# Interface substitutions in a nanobody against Csx16

A tryptophan on a helix of the CRISPR-associated protein Csx16, from Pseudomonadota, marks the site studied here, where it forms a hydrophobic patch with nearby leucines.

Target sequence: MRWFITRHPGAKAWALNQSLNIDRFESHLVIDDIKPCDIVIGTLPIHLAEQVCCVGARYIHLSLTLPEHLRGRELTAHQMNQCDAKLTEYSITKIAPKER

Starting nanobody (VHH): EVQLVESGGGLVQAGDSLRLSCTASGRTFNPLYMAWFRQAPGKEREFVSVISLLNGRTDYADSVRGRFSISADSAKNTVYLQMNSLKPEDTAVYYCAVSNTFRSRFNRRPSDYDHWGQGTQVTVSS

Backbone model:
Amino acid sequence: MRWFITRHPGAKAWALNQSLNIDRFESHLVIDDIKPCDIVIGTLPIHLAEQVCCVGARYIHLSLTLPEHLRGRELTAHQMNQCDAKLTEYSITKIAPKER
Amino acid sequence: EVQLVESGGGLVQAGDSLRLSCTASGRTFNPLYMAWFRQAPGKEREFVSVISLLNGRTDYADSVRGRFSISADSAKNTVYLQMNSLKPEDTAVYYCAVSNTFRSRFNRRPSDYDHWGQGTQVTVSS
């Protein structure tokens, strides 16, 4: 299953314009719903992105390069393209203090 | 390190077909775009075709549109280029390239790609 998880309406509209074949759009991660081999696209904080990778799912992060006048504001899909909106896949692993 | 291995090049006659393949390997790399570029002697490297492994969309240079077909097996990180109705002007070294970044614009520029193969020679005689 392919998920797009964001709290930003502009990011959802942007994703729809990219034909990413999203099965579910959600505003928050419910980790128990994520299955191995799922694809999660979004703007998760690092600890949640790590949990996605931990269950065997793929995490693809949406990032932007914001000009100063747009920082901290909700963006339209058009403004997101103007901000170099891009998707990059990450494999995120928590570094343990020591192993047992 | 990502390794790209191209195969399928060779010497053929005008009108013939060839099928190129390229496999990206490296356990920590899952490319989002795979592309073919080519470079003829004395010319700059030029875009040939690209496929998105995220949505399956493809793009082609105008000079090959309708003759070449790109496809992918994303589970194997492999891209194929079926080249039909080959012409002498298709003679070049063909390079595979990959990127781990998706953008809404087409990735036609060499600078959009992170890793490159060594190239495979395609020669089309008249």

All structures and outcomes are computed, and none has been measured experimentally. Numbering is sequential along each chain and follows no antibody scheme. Each design modifies the template, the best sequence so far, which is initially the starting nanobody. Residues belong to the binder unless attributed to the target.

## L54Y+T101M+F102L

In CDR2, L54 lies against target L20 and hydrogen-bonds through its backbone to target R2. In CDR3, T101 rests on target K86, while F102 contacts target W14, Q18, L20 and L87. The design is computed to be unfavorable. No reliable binding geometry emerges, possibly because leucine covers less of the hydrophobic patch than phenylalanine.

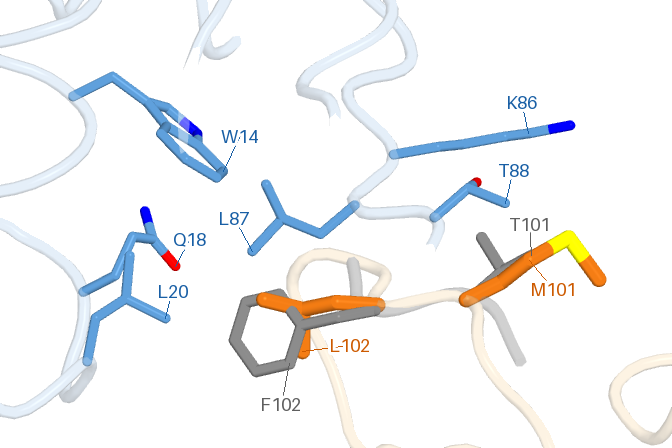
F102L and T101M near target W14, K86 and L87, with old side chains gray, new ones orange and target residues blue. Each close-up shows one of several predicted models, with close polar atoms joined by dashes; the discussion ignores those that don't recur across predictions.

## L32Y+L54D

L32 in CDR1 contacts I60 on a target strand, and L54 meets target L20. Replacing both leucines is inferior by the score. The binder's placement is uncertain, but hydroxyl and carboxylate groups may be poor partners for these nonpolar residues.

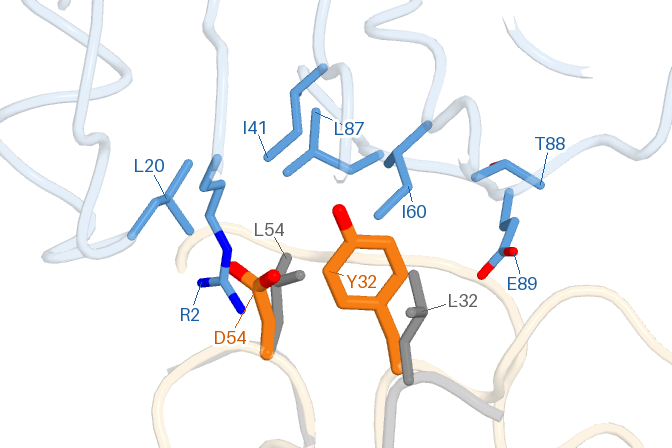
L54D and L32Y, overlaid on the template's pose, near target R2, L20 and I60.

## L53M+N100A+R103S

L53 in CDR2 has no consistent target contact. In CDR3, N100 grazes target L87, T88 and E89, and R103 forms a salt bridge with target D84. The combination is computed to be unfavorable. Its contacts are unresolved, although serine's inability to form that bridge is a plausible cost.

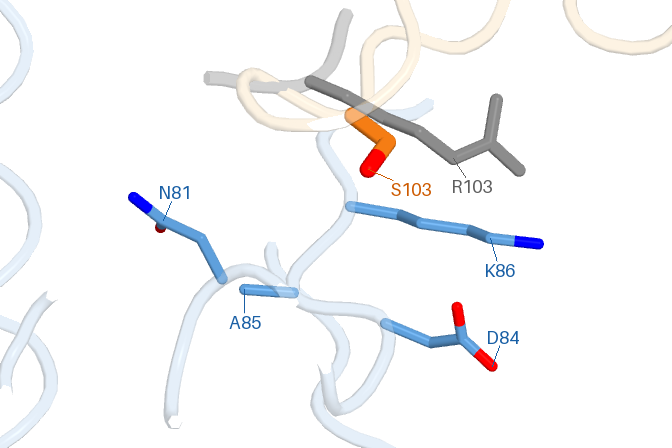
R103S near target D84 and K86.

## L32F+R57N+F102L

L32 touches target I60, R57 in CDR2 skims target N17, Q18 and S19, and F102 covers the patch around target W14. By the score, this design is inferior. It adopts no dependable pose, and a ring gained at position 32 may not compensate for one lost at 102.

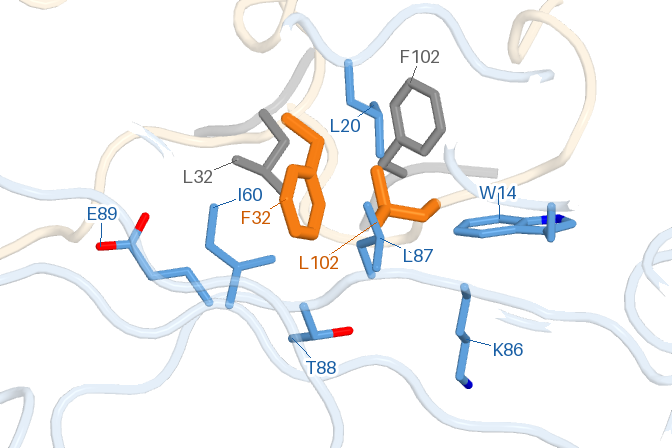
F102L and L32F, overlaid on the template's pose, near target W14, L20 and I60.

## L32I+R103H

These substitutions alter the binder's contact with target I60 and its salt bridge to target D84, respectively. The pair is computed to be unfavorable, with no trustworthy interface to inspect. Histidine is shorter than arginine and mostly neutral, so it probably pairs less well with aspartate.

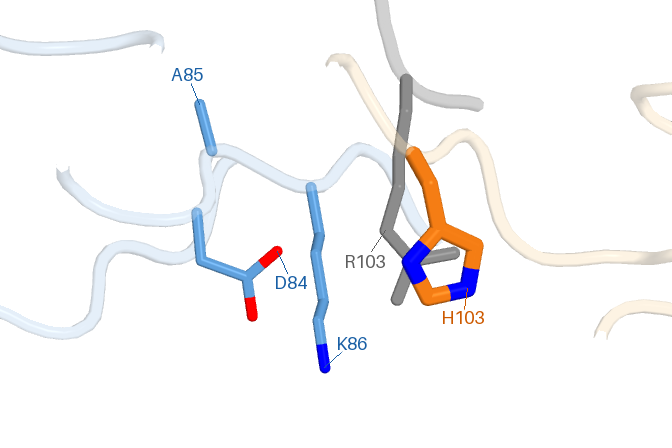
R103H near target D84, A85 and K86.

## N100H+T101L

N100 and T101 lie along the target strand from K86 to E89, the former loosely and the latter against target K86. The result is inferior by the score. Larger side chains might crowd this strand, although the model is too uncertain to show it.

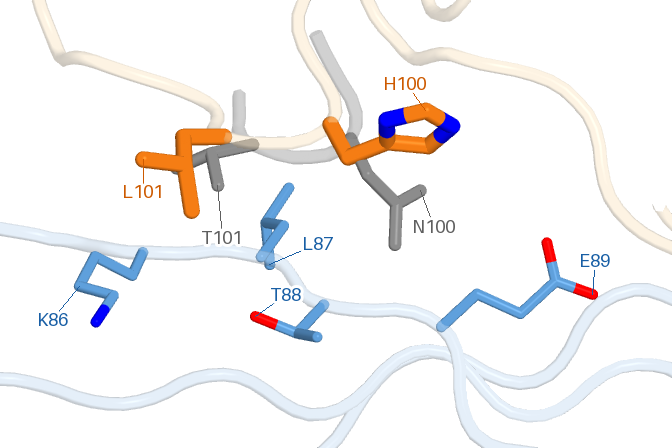
T101L and N100H beside target K86, L87, T88 and E89.

## L32Y+S104Y

L32 rests against target I60, while S104 in CDR3 hydrogen-bonds to target N81. Introducing both tyrosines is computed to be unfavorable. The binding mode is ill defined, and either ring could be too bulky for its surroundings.

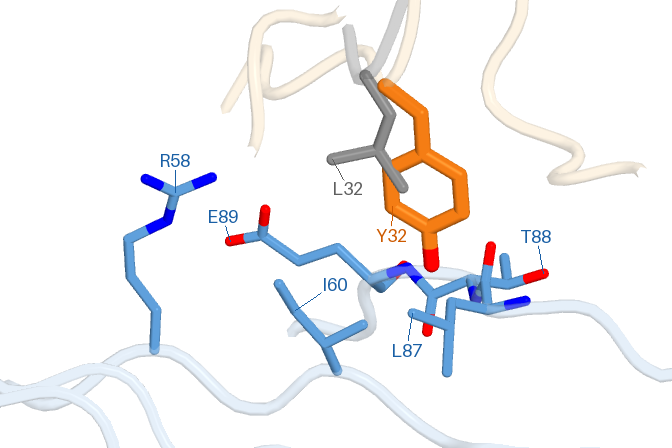
L32Y, overlaid on the template's pose, near target R58, I60 and T88.

## L54I+R57P

L54 engages target R2 and L20, and R57 brushes the target around Q18. This CDR2 variant is inferior by the score. Its contacts cannot be assigned, but branched isoleucine and cyclic proline both restrict the backbone and may distort the loop.

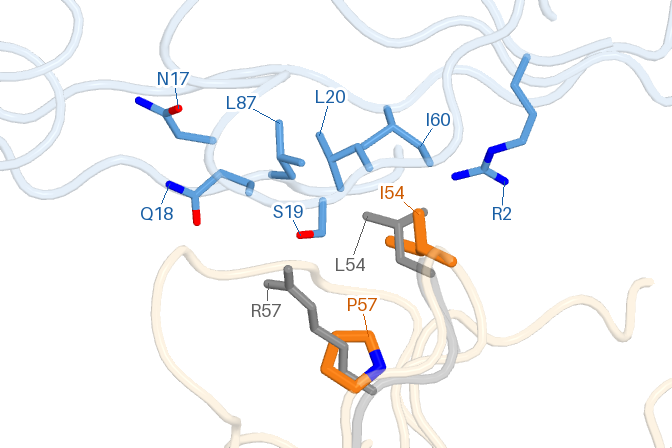
L54I and R57P near target R2, Q18 and L20.

## N30H+F102W

N30 in CDR1 only just reaches target R58 and E89. F102 sits among target W14, Q18, L20 and L87 and shares a backbone hydrogen bond with the last of these. The design is computed to be favorable and becomes the template.

H30 now lies against target R58, and W102 retains the phenylalanine's contacts, although S104 loses its hydrogen bond to target N81. The larger indole ring plausibly covers the hydrophobic patch more fully, but its contribution cannot be separated from that of H30.

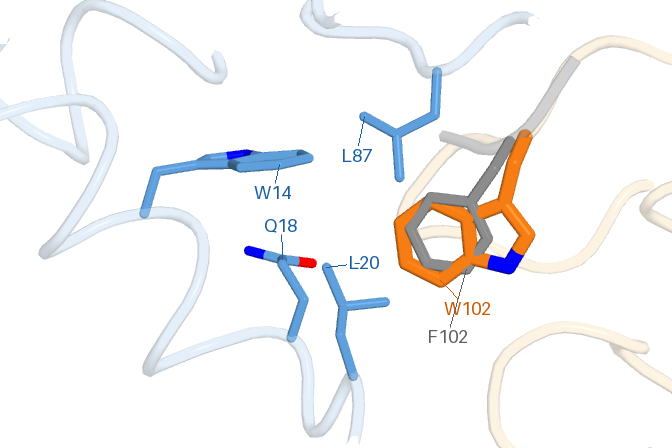
F102W among target W14, Q18, L20 and L87.

## N100A+S104A+N107Q

In the template's CDR3, N100 grazes target L87, T88 and E89, S104 lightly touches target Q18 and N81, and N107 has no persistent target partner. The substitutions are superior by the score, and all three are carried forward. Their contacts are essentially unchanged and do not explain the gain.

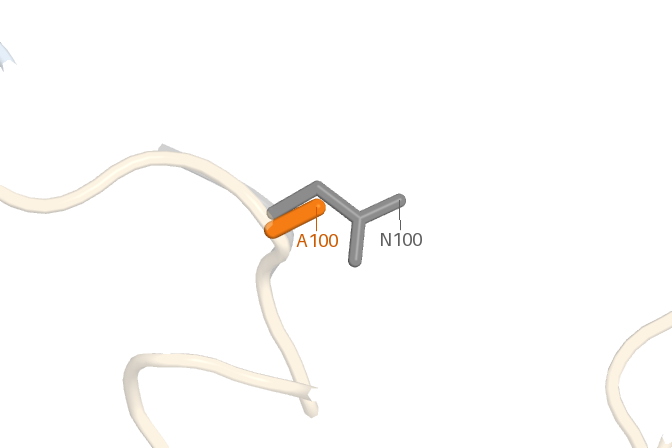
N100A, with no target residue close enough to draw.

## W102Q+R103F

W102 occupies the patch at target W14, and R103 pairs with target D84 while lying along target K86. Changing both is computed to be strongly unfavorable. No credible pose remains, probably because glutamine offers little nonpolar surface and phenylalanine cannot form a salt bridge.

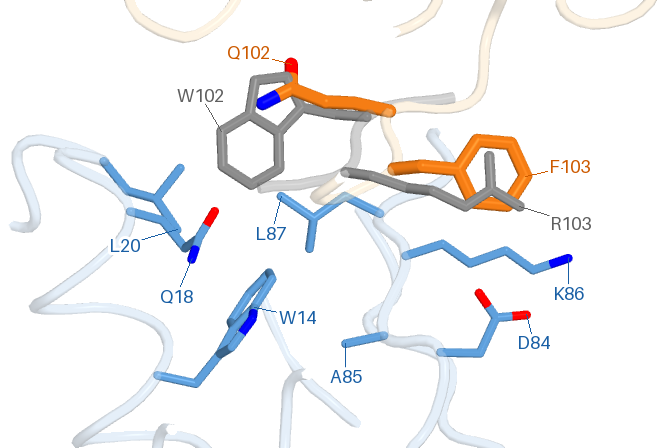
W102Q and R103F near target W14, L20, D84 and K86.

## W102A+R103K+A104H

The binder's contacts with target W14 and D84 are varied again, together with A104, which skirts target Q18 and N81. The design is far inferior by the score, and its placement is unreliable. Lysine preserves the charge, so loss of the indole is a likely cause, though lysine's shorter reach or the added histidine could contribute.

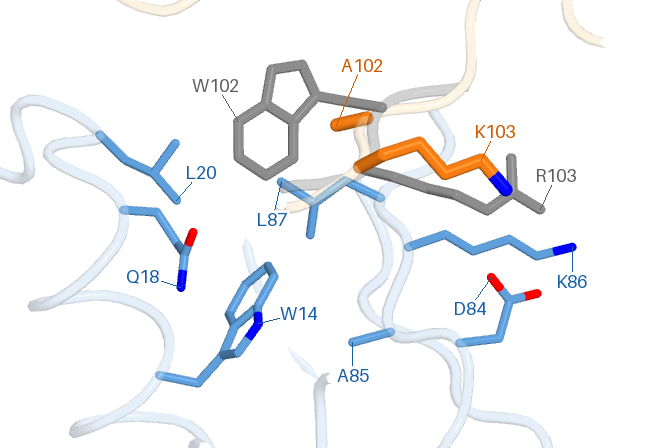
W102A and R103K, overlaid on the template's pose, near target W14, D84 and L87.

## L32H+T101K

L32 and T101 contact the target strand residues I60 and K86, respectively. Their replacement is computed to be highly unfavorable. The model settles on no clear interface. In the template's geometry, a polar ring would face target I60 and a positive charge would adjoin target K86, and either could be costly.

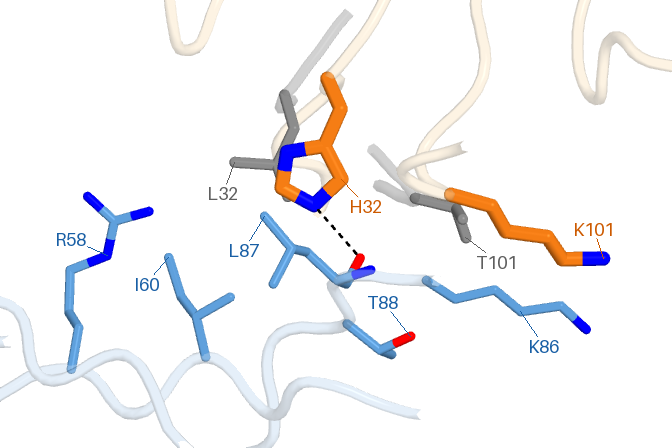
L32H and T101K near target R58, I60 and K86.

## L54T+N55Y+T101W

L54 meets target R2 and L20, its CDR2 neighbor N55 hydrogen-bonds to the backbone of target Q18, and T101 touches target K86. By the score, the variant is greatly inferior. New contacts are undetermined, but threonine may offer target L20 too little surface, while the two aromatic rings may not fit where compact residues sit.

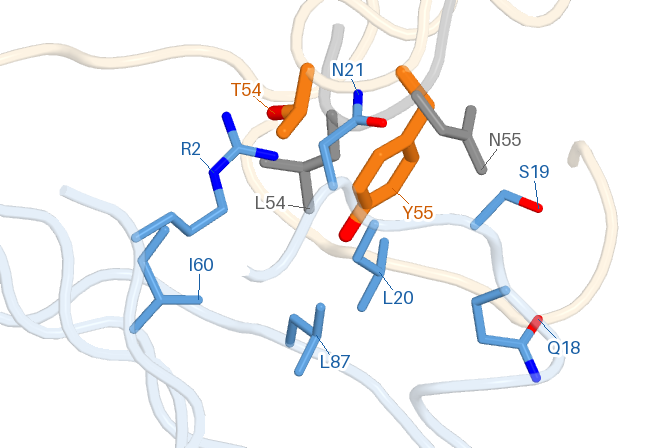
N55Y and L54T, overlaid on the template's pose, near target R2, Q18 and L20.

## T101S+R103Q

T101 and R103 both lean on target K86. R103 also bridges to target D84, at the price of bringing its charge near that lysine's. The design is computed to be unfavorable.

S101 makes only glancing contact with target K86, L87 and T88. Q103 stays against target K86 but forms no salt bridge. Relieving the like-charge proximity apparently does not repay the lost bridge and looser packing.

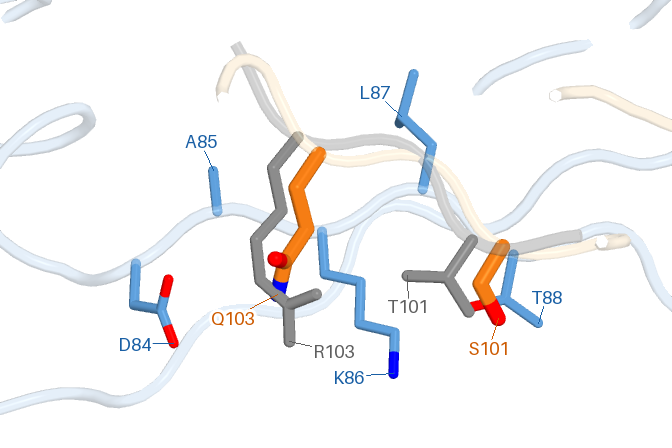
R103Q and T101S near target D84, K86 and T88.

## L54W+W102D+A104Y

L54 and W102 both contact target L20, with W102 also covering target W14, while A104 lies at the margin near target Q18 and N81. This combination is far inferior by the score. It yields no convincing complex, consistent with a penalty for placing aspartate on a hydrophobic patch, although the two added rings may also interfere.

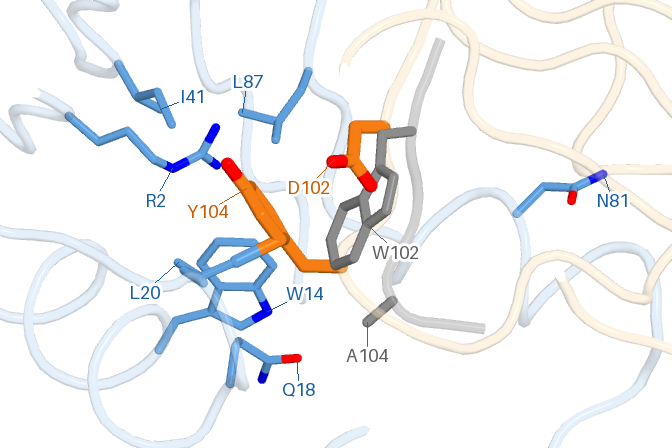
W102D and A104Y near target W14, Q18, N81 and L87.

## Y33E+L53M

Neither Y33 in CDR1 nor L53 in CDR2 maintains contact with the target. The pair is computed to be favorable and joins the template.

E33 remains off the interface, M53 lightly touches target R2, and T101 gains a hydrogen bond to target T88. A small adjustment of the loops may be responsible. Because L53M and N100A have now each appeared in an improved design, R103S seems the likeliest liability in L53M+N100A+R103S.

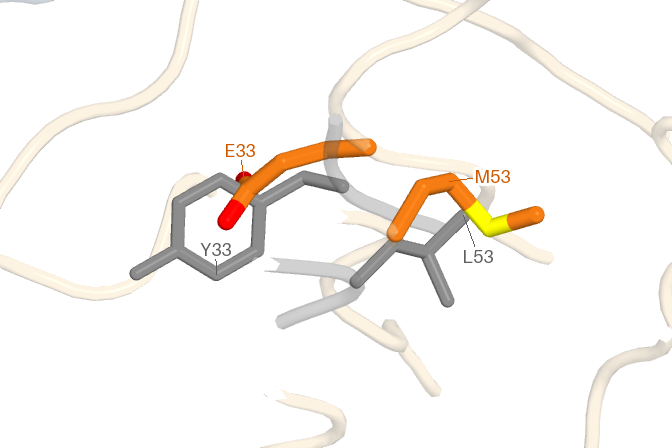
L53M and Y33E, with no target residue close enough to draw.

## R105N+F106L

R105 and F106 lie in CDR3 and have no lasting contact with Csx16. The design is superior by the score and becomes the template. N105 and L106 likewise lack stable target partners, so the contacts leave the improvement unexplained.

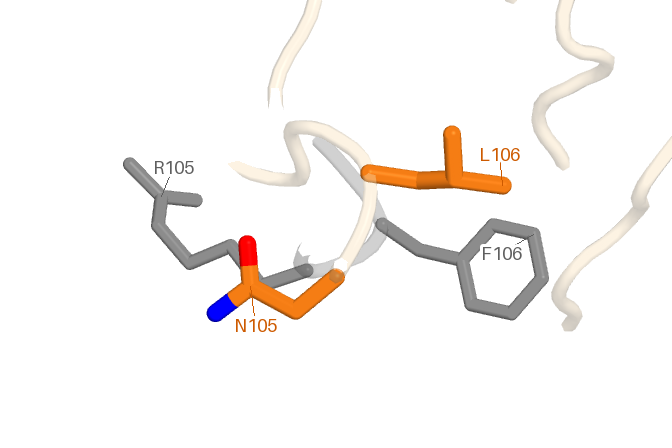
R105N and F106L, with no target residue close enough to draw.

## N30H+Y33E+L53M+N100A+F102W+S104A+R105N+F106L+N107Q

The best design overall carries these nine substitutions. It is far superior to the starting nanobody by the score, and its interface is predicted with confidence.

Final sequence: EVQLVESGGGLVQAGDSLRLSCTASGRTFHPLEMAWFRQAPGKEREFVSVISMLNGRTDYADSVRGRFSISADSAKNTVYLQMNSLKPEDTAVYYCAVSATWRANLQRRPSDYDHWGQGTQVTVSS

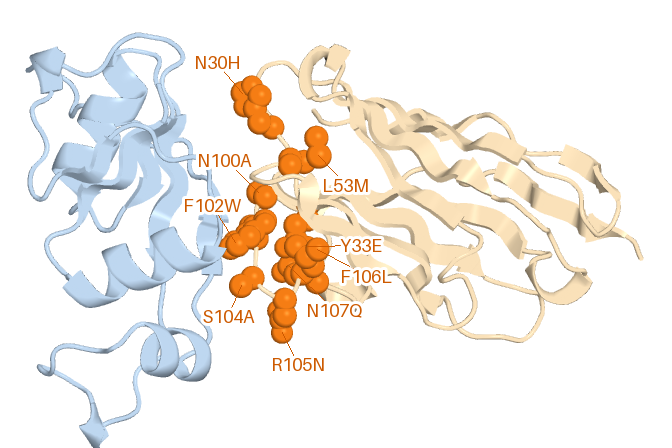
The whole final complex, with the target pale blue, the binder pale orange and side chains that differ from the start as orange spheres.

The predictions favor a binder whose CDR3 runs along the target strand from K86 to E89, with backbone hydrogen bonds from A100 to target E89 and from W102 to target L87. Position 102 is best served by a large aromatic side chain against target W14, Q18, L20 and L87. Beside it, threonine at 101 contacts target K86 and hydrogen-bonds to target T88, and arginine at 103 supplies the salt bridge to target D84.

Around this core, the models favor histidine at 30 against target R58, leucine at 32 against target I60 and T88, leucine at 54 against target L20 with its backbone bonded to target R2, and asparagine at 55 bonded to the backbone of target Q18. These preferences are inferences, because no substitution is tested alone.

The predictions argue against nonaromatic residues at 102 and against replacing L32, L54, T101 or R103, since even designs with conservative changes there fare worse. They favor keeping those side chains around a tryptophan at 102 and seeking further gains at loop positions on or beyond the rim of the interface.